# Designing a minibinder for photoactive yellow protein

Target, bacterial photoactive yellow protein: MKLNGPLPFADPALGARLPAVSAGTLDELDYGVVEMDSAGVVLRYNRTESNFSGLNAEQVVGRHFFRDVAPCSNNRRVAQRYEQSALDETIDYVFSLRMKPTPVTLRMLKLATAPTMYLLVQWP

Starting binder: EEYIEKALKDKEALRKFVYYLYYKLKGEEYKKAVKKFVKAMNKRFGSNMDPEGMAYQFKQAKSPEQKLAFLLAILANLQ

Here is the predicted structure of the unmutated complex.
């Protein structure tokens, strides 16, 4: 596993690489990162996601993402996809945090053996 | 007050419902109406959006146009 290389949004190994990435490096990525435990509780929330969503990490970490932070994404296209044992799906979506509908690309990542799962957000 | 079924199927009915929510309903009546609408969306589209959390988010809209844009985006995602 290559920890020091670039982390492009579409990297096929990104789900395996992200757990070892430092908070500082996560904050430098040009896409949003929401890291959750297997129950959907937010563990990390990077600077890019905070900047575009208008929510800072202390408002989000420790809360259930799909129940509490982004309830409008608790649907068949996003939250229900994480019911699978493994997940790597990318969709076009309209993210509506803070009542501002914004077209984004979502990449949803879950490795069968990992304790964490990810929602990655490519903002326009 | 109870244009929910029509609002799910017709954009102009949705606009009227949103303006009614924004200008005519307050407090518990507002929250009750939003929760009913969210439950109807969940039933129609097989989603699990929390009615209480959605009512909180709806309250953040600063204009009826913002609230309508929000609901249209949600409905488009659910289709």
């Amino acid at each position: 596993m290559k920890l020091n290389g670039p982390l492009p949004f579409a990297d096929p190994a990104l789900g395996a690489r992200l757990p070892a990435v430092s908070a500082g490096t996560l904050d430098e990525l040009d896409y949003g990162v929401v890291e959750m435990d297997s129950a959907g509780v937010v563990l990390r929330y990077n600077r890019t996601e905070s900047n575009f969503s208008g929510l800072n990490a202390e408002q989000v970490v420790g809360r259930h993402f799909f129940r509490d932070v982004a309830p409008c994404s608790n649907n068949r296209r996003v939250a229900q996809r994480y019911e699978q044992s493994a997940l790597d799906e990318t969709i076009d979506y309209v993210f509506s945090l803070r009542m501002k509908p914004t077209p984004v690309t979502l990449r949803m990542l879950k490795l069968a053996t990992a304790p964490t799962m990810y929602l990655l957000v490519q903002w326009p | 007050e109870e244009y929910i079924e029509k609002a799910l199927k017709d954009k102009e009915a949705l606009r009227k419902f949103v303006y009614y929510l924004y200008y005519k309903l307050k407090g518990e009546e507002y929250k009750k109406a939003v929760k009913k609408f969210v439950k109807a969306m969940n039933k129609r589209f097989g989603s699990n959006m929390d009615p209480e959390g959605m009512a909180y988010q709806f309250k953040q809209a600063k204009s009826p146009e913002q609230k309508l844009a929000f609901l249209l985006a949600i409905l488009a995602n659910l289709q």

All structures and binding outcomes here are computed predictions, not measurements.

## 1. Mutant N48Y

Q: The binder's loop residue N48 hydrogen-bonds through its backbone to target N74. In which direction does N48Y move predicted binding?

A: Sharply downward. The mutant cannot be placed reliably on the target. The old bonds come from the backbone, so tyrosine may disturb the loop's shape or crowd its approach.

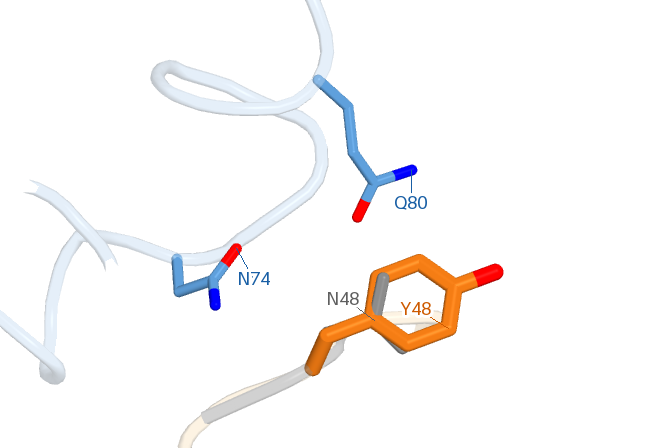
Close-up of N48Y with target N74 and Q80, showing the old side chain in gray, the new one in orange and target residues in blue. In every panel, a dashed line is a polar contact in that particular model; the text goes by what most predictions agree on, which may be fewer bonds.

## 2. Mutant F45M

Q: Binder F45, in helix 3, makes a backbone hydrogen bond to target R76. Does F45M push predicted affinity up or down?

A: Far down, and no dependable binding mode emerges. Methionine has the same backbone groups, so perhaps the aromatic ring is needed to hold them in position.

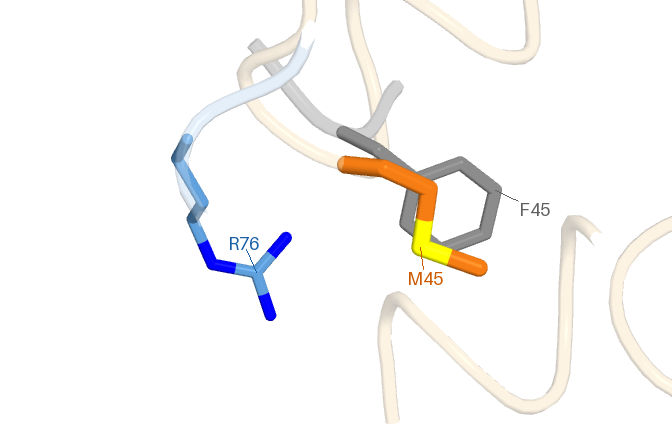
Close-up of F45M with target R76.

## 3. Mutant N77L

Q: Binder N77, in helix 5, rests against target Y93 and hydrogen-bonds to the backbone of target V94. Would swapping the running best for N77L improve predicted binding?

A: No, it is a large setback, and the modelled complex becomes uncertain. Leucine is similar in size but has no amide, so it probably leaves a polar group on the target's strand without a partner.

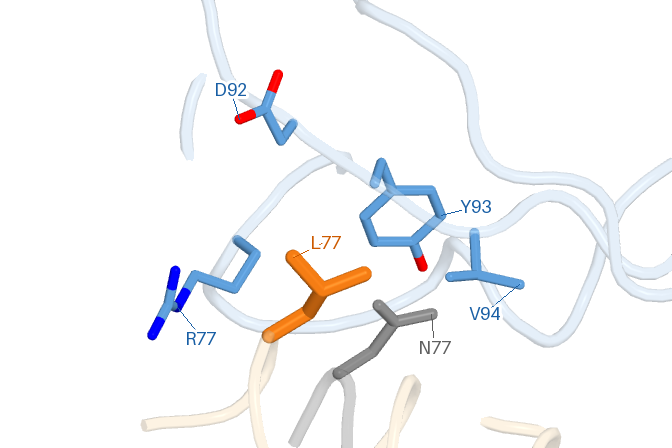
Close-up of N77L with target R77, D92, Y93 and V94.

## 4. Mutant L78K

Q: Binder L78, in helix 5, lies against target N75. Which way does L78K shift predicted binding?

A: Steeply downward, with no trustworthy placement. Lysine may bury a charge where leucine fits snugly, and the target's R76 and R77 could make a positive charge less welcome still.

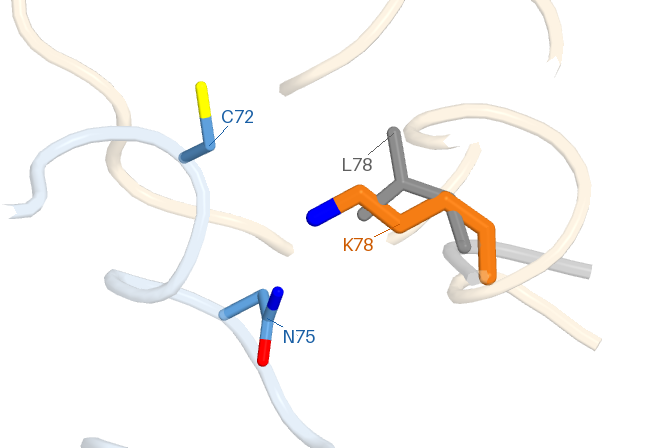
Close-up of L78K with target C72 and N75.

## 5. Mutant N48D, F58D, F70Y

Q: Binder N48 bonds to target N74, F58 in helix 4 grazes target M99, and F70 in helix 5 sits against target S96 and M99. Do N48D, F58D and F70Y together raise or lower predicted affinity?

A: They lower it. Yet the old contacts persist, and D48 adds a hydrogen bond to target Q80. Replacing the hydrophobic F58 with a charge might unsettle the binder's fold, but no substitution is tested alone.

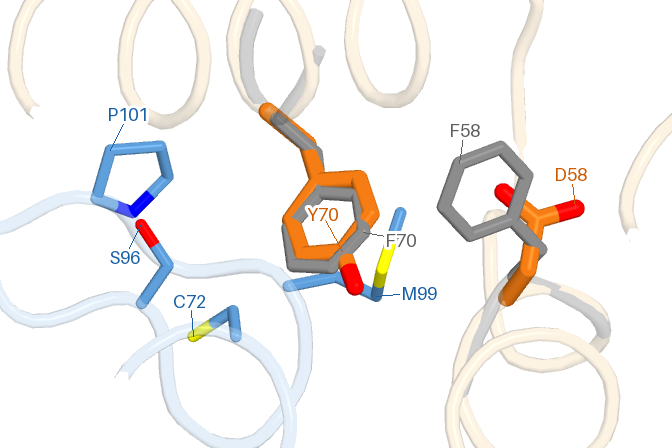
Close-up of F70Y and F58D with target C72, S96, M99 and P101.

## 6. Mutant E2S

Q: Binder E2, in the N-terminal loop, has no lasting contact with the target. Would E2S improve on the running best?

A: Yes, predicted binding improves, and E2S is carried forward. S2 also stays clear of the target, so the contacts do not explain the gain.

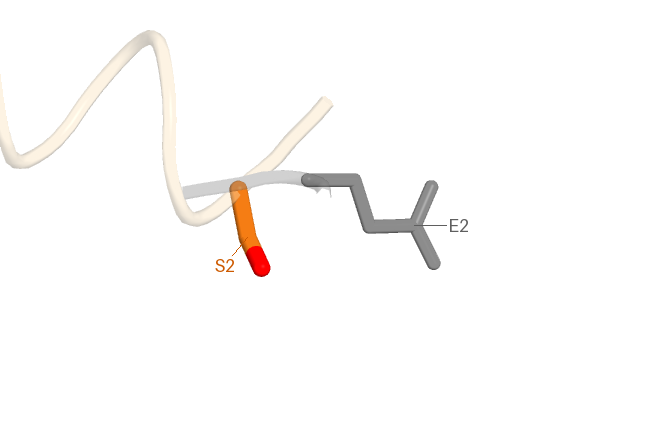
Close-up of E2S, with the old binder laid onto the new pose and no target residue near enough to draw.

## 7. Mutant A76L

Q: Binder A76 is in helix 5 but makes no steady target contact. In which direction does A76L move predicted binding?

A: There is no real change, so alanine stays. Leucine just reaches target V94, probably too lightly to bury much hydrophobic surface.

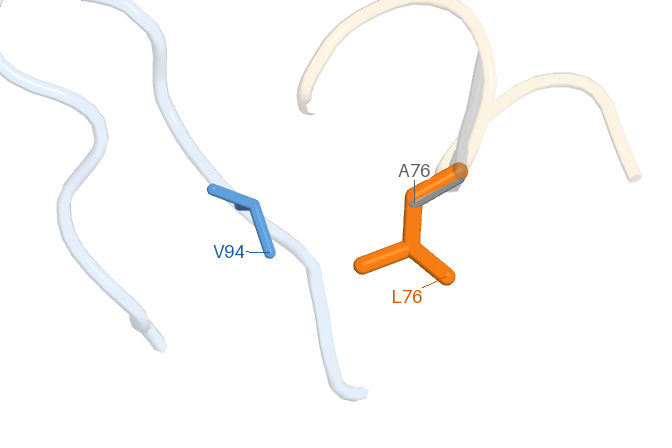
Close-up of A76L with target V94.

## 8. Mutant K32R

Q: Binder K32, in helix 3, does not engage the target. Does K32R push predicted affinity up or down?

A: Neither, it seems, and lysine remains. Arginine keeps the positive charge and likewise finds no partner on the target.

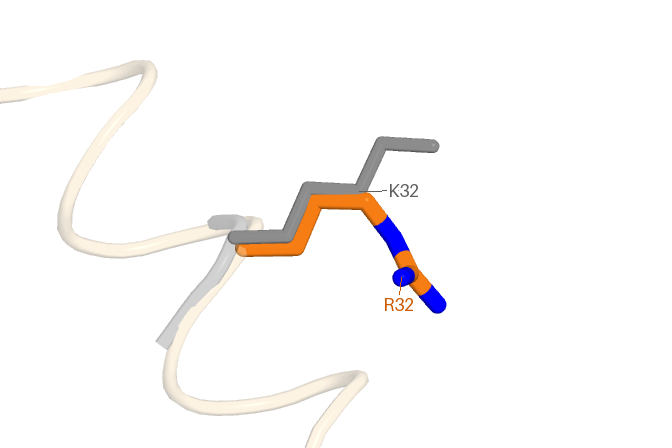
Close-up of K32R, with no target residue within drawing range.

## 9. Mutant E1D

Q: Binder E1, the first residue, has no persistent target contact. Would adopting E1D improve predicted binding?

A: No, it is a lateral change and is not kept. The shorter acid also stays off the target, which likely leaves the interface undisturbed.

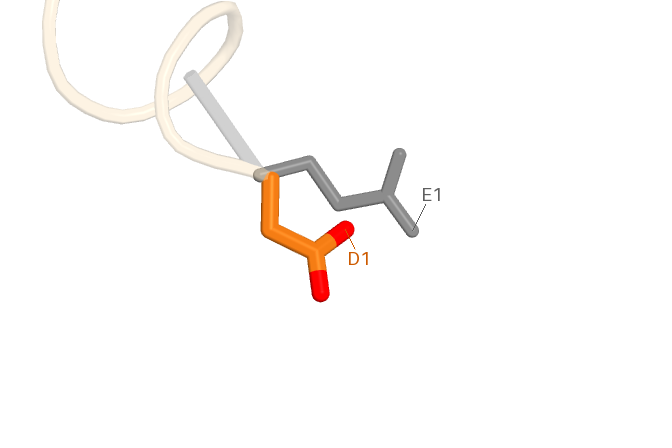
Close-up of E1D, with no target residue nearby.

## 10. Mutant N48H, A69W, N77W

Q: Binder N48 bonds to target N74, and A69 in helix 5 brushes target P101. In the running best, binder N77 lies against target Y93 and V94 and hydrogen-bonds to target R77 and V94. Which way do N48H, A69W and N77W take predicted binding?

A: Far downward, with no reliable complex. Each substitution adds a ring at or beside the interface, so crowding is plausible. The blame cannot be divided, although positions 48 and 77 have each proved sensitive alone.

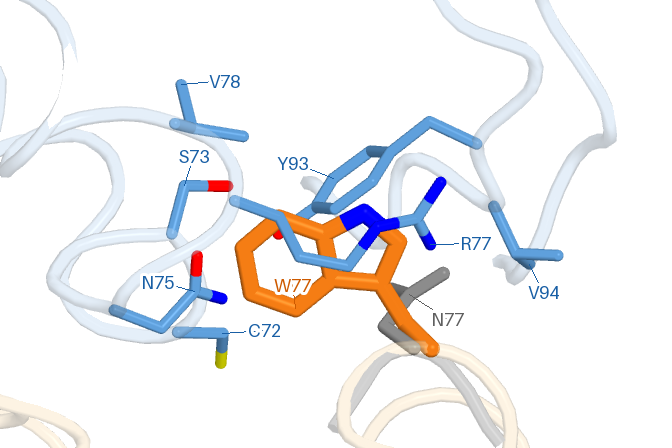
Close-up of N77W, laid onto the earlier design's pose, with target residues including N75, R77, Y93 and V94.

## 11. Mutant F45P

Q: Binder F45 still makes its backbone hydrogen bond to target R76. Does F45P send predicted affinity up or down?

A: Down, by a wide margin, and the binder's placement becomes uncertain. Proline removes the aromatic ring, as methionine does, and may also distort helix 3.

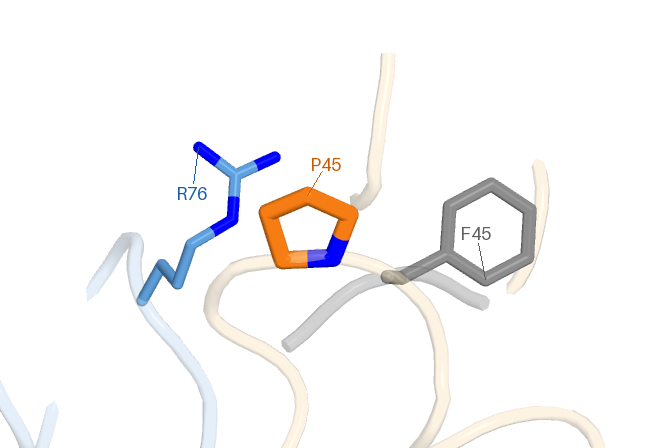
Close-up of F45P, laid onto the earlier design's pose, with target R76.

## 12. Mutant G53S

Q: Binder G53, in helix 4, only skims target P71. Would swapping the running best for G53S improve predicted binding?

A: Yes, it is an improvement, and G53S joins E2S in the running best. Serine settles against target P71 and hydrogen-bonds to the backbone of target R67. Its small polar side chain appears to fill a gap that glycine leaves beside this loop.

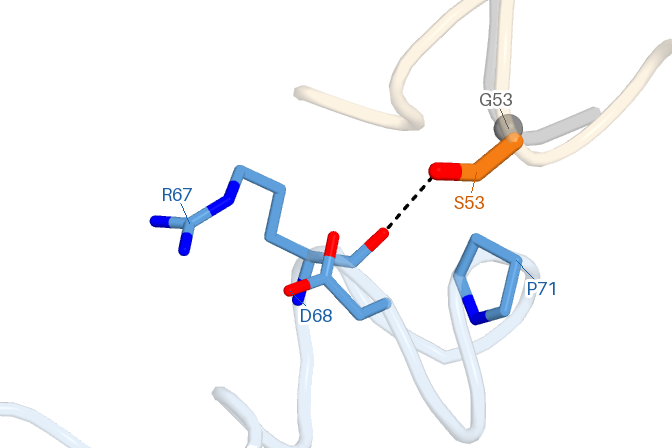
Close-up of G53S with target R67, D68 and P71.

## 13. Mutant M49V, Q66N, L78F

Q: Binder M49, in a loop, covers target P71 and C72 and pairs backbones with target N74. In helix 5, binder Q66 touches target M99 and bonds to its backbone, while L78 meets target N75. In which direction do M49V, Q66N and L78F move predicted binding?

A: Strongly downward. V49 keeps P71 and C72 but loses the bond to N74, N66 loses its bond and scarcely reaches M99, and F78 still meets N75. Binder M54 also loses contact with target P71. Shorter side chains at 49 and 66 may loosen the interface, though their effects cannot be separated from that of L78F.

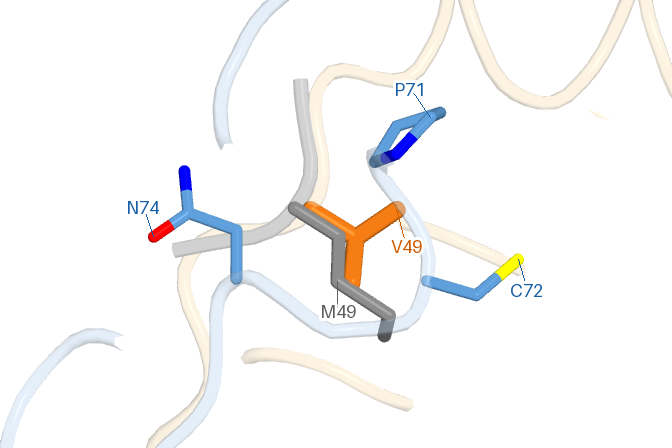
Close-up of M49V with target P71, C72 and N74.

## 14. Mutant I4P

Q: Binder I4, in helix 1, makes no regular contact with the target. Does I4P raise or lower predicted affinity?

A: Neither appreciably, so isoleucine stays. P4 also lies off the interface, and proline is probably tolerated because the first turn of a helix does not need its backbone NH.

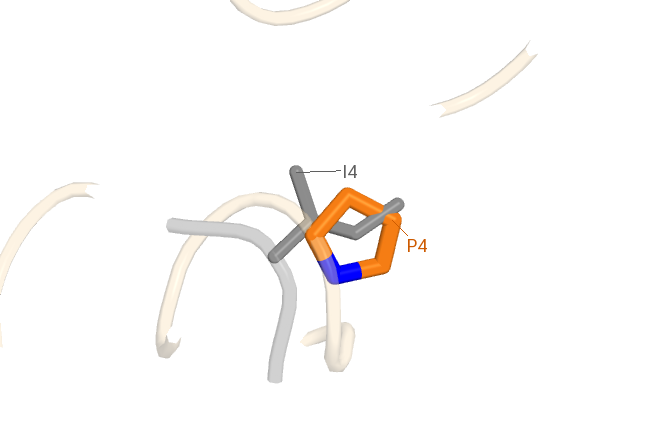
Close-up of I4P, with no target residue close enough to show.

## 15. Mutant A69N

Q: Binder A69 lightly touches target P101. Would A69N improve on the running best?

A: No, the prediction is level, and alanine is retained. Asparagine makes the same faint contact, suggesting an edge position with room for a modest polar side chain.

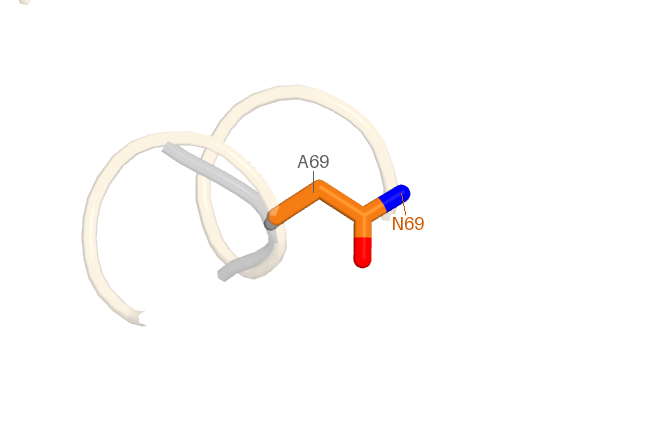
Close-up of A69N, with no target residue drawn.

## 16. Mutant F45W

Q: Binder F45 bonds through its backbone to target R76. Which way does F45W shift predicted binding?

A: It holds about steady, and phenylalanine stays. W45 preserves the bond to R76. Given the losses with methionine and proline, a large aromatic ring seems to be what supports this part of the binder.

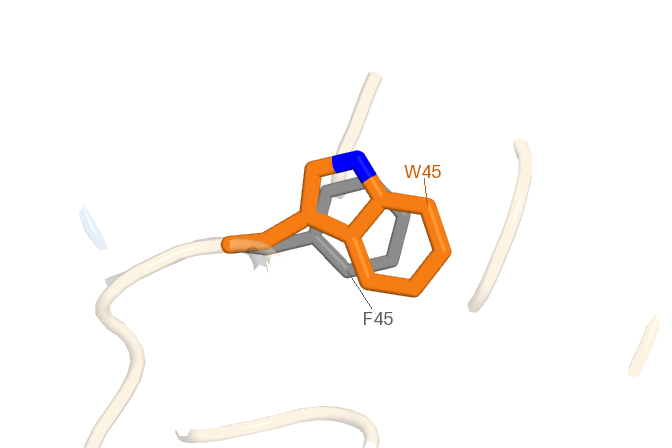
Close-up of F45W, with no target residue drawn.

## 17. Mutant S2N

Q: Binder S2 has no steady target contact. Does S2N push predicted affinity up or down?

A: Neither, it seems, so serine remains. N2 stays off the target too. The earlier gain may therefore reflect removing glutamate more than adding serine, though the contacts offer no explanation.

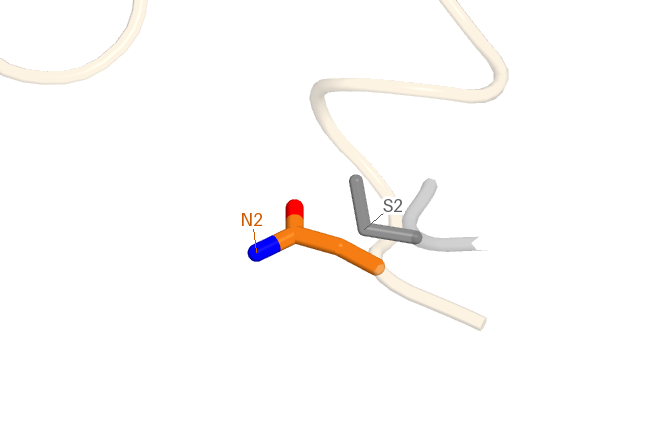
Close-up of S2N, with no target residue nearby.

## 18. Mutant L8I, Y56K, K67L

Q: Binder L8 in helix 1 and Y56 in helix 4 make no lasting target contact, while K67 in helix 5 grazes target M99. Would swapping the running best for L8I, Y56K and K67L improve predicted binding?

A: Yes, it is an improvement, and all three are kept. I8 and K56 stay off the target, L67 only grazes M99, and binder Q57 loses its hydrogen bond to the backbone of target V69. The contacts do not account for the gain, and no single substitution can be credited.

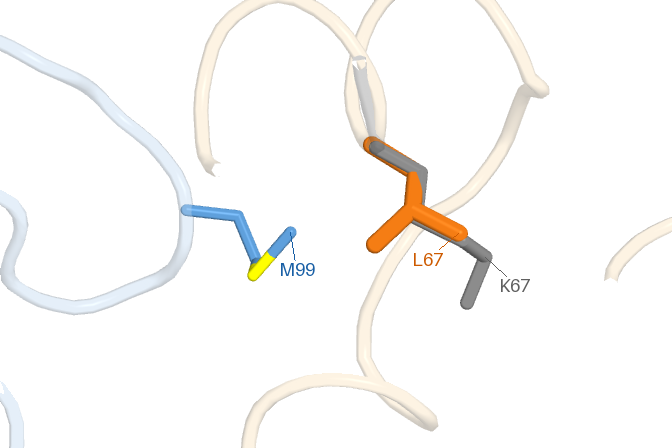
Close-up of K67L with target M99.

## What the predictions favor

The overall best design carries E2S, L8I, G53S, Y56K and K67L. It is predicted to bind far better than the starting binder, with a confidently modelled interface.

Final binder: ESYIEKAIKDKEALRKFVYYLYYKLKGEEYKKAVKKFVKAMNKRFGSNMDPESMAKQFKQAKSPEQLLAFLLAILANLQ

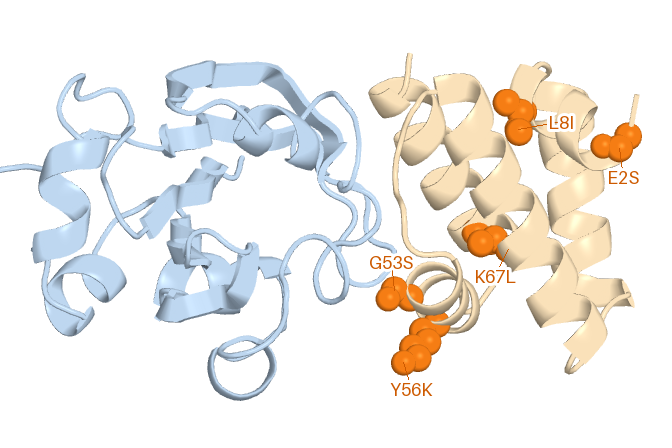
The whole final complex, with the target in pale blue, the binder in pale orange and side chains that differ from the start as orange spheres.

The predictions favor a binder whose residues 45 to 49 follow the target through backbone hydrogen bonds: F45 to target R76, G46 to target Q80, and N48 and M49 to target N74. Position 45 appears to need a large aromatic, either phenylalanine or tryptophan. Asparagine is the best-supported choice at 48, although aspartate preserves the local bonds.

Around target P71 and C72, the modelled interface relies on the hydrophobic binder residues M49, M54, F70 and I74. A small hydrogen-bonding side chain suits binder position 53, where serine reaches the backbone of target R67. In the final model, binder D50 also forms a salt bridge with that arginine, though it is never varied.

Along helix 5, binder Q66, F70 and A73 cover target V94, S96, M99 and P101. The predictions favor asparagine at 77, whose amide can bond to the backbone of target V94, and leucine at 78 against target N75.

The substitutions to avoid, on these predictions, are methionine or proline at 45, tyrosine at 48, leucine at 77 and lysine at 78. Shortening 49 and 66, putting a charge at 58 and adding tryptophan at 69 or 77 are suspect, but are tested only in combinations. Positions off the interface are mostly forgiving, and some changes there improve predicted binding without adding a contact of their own.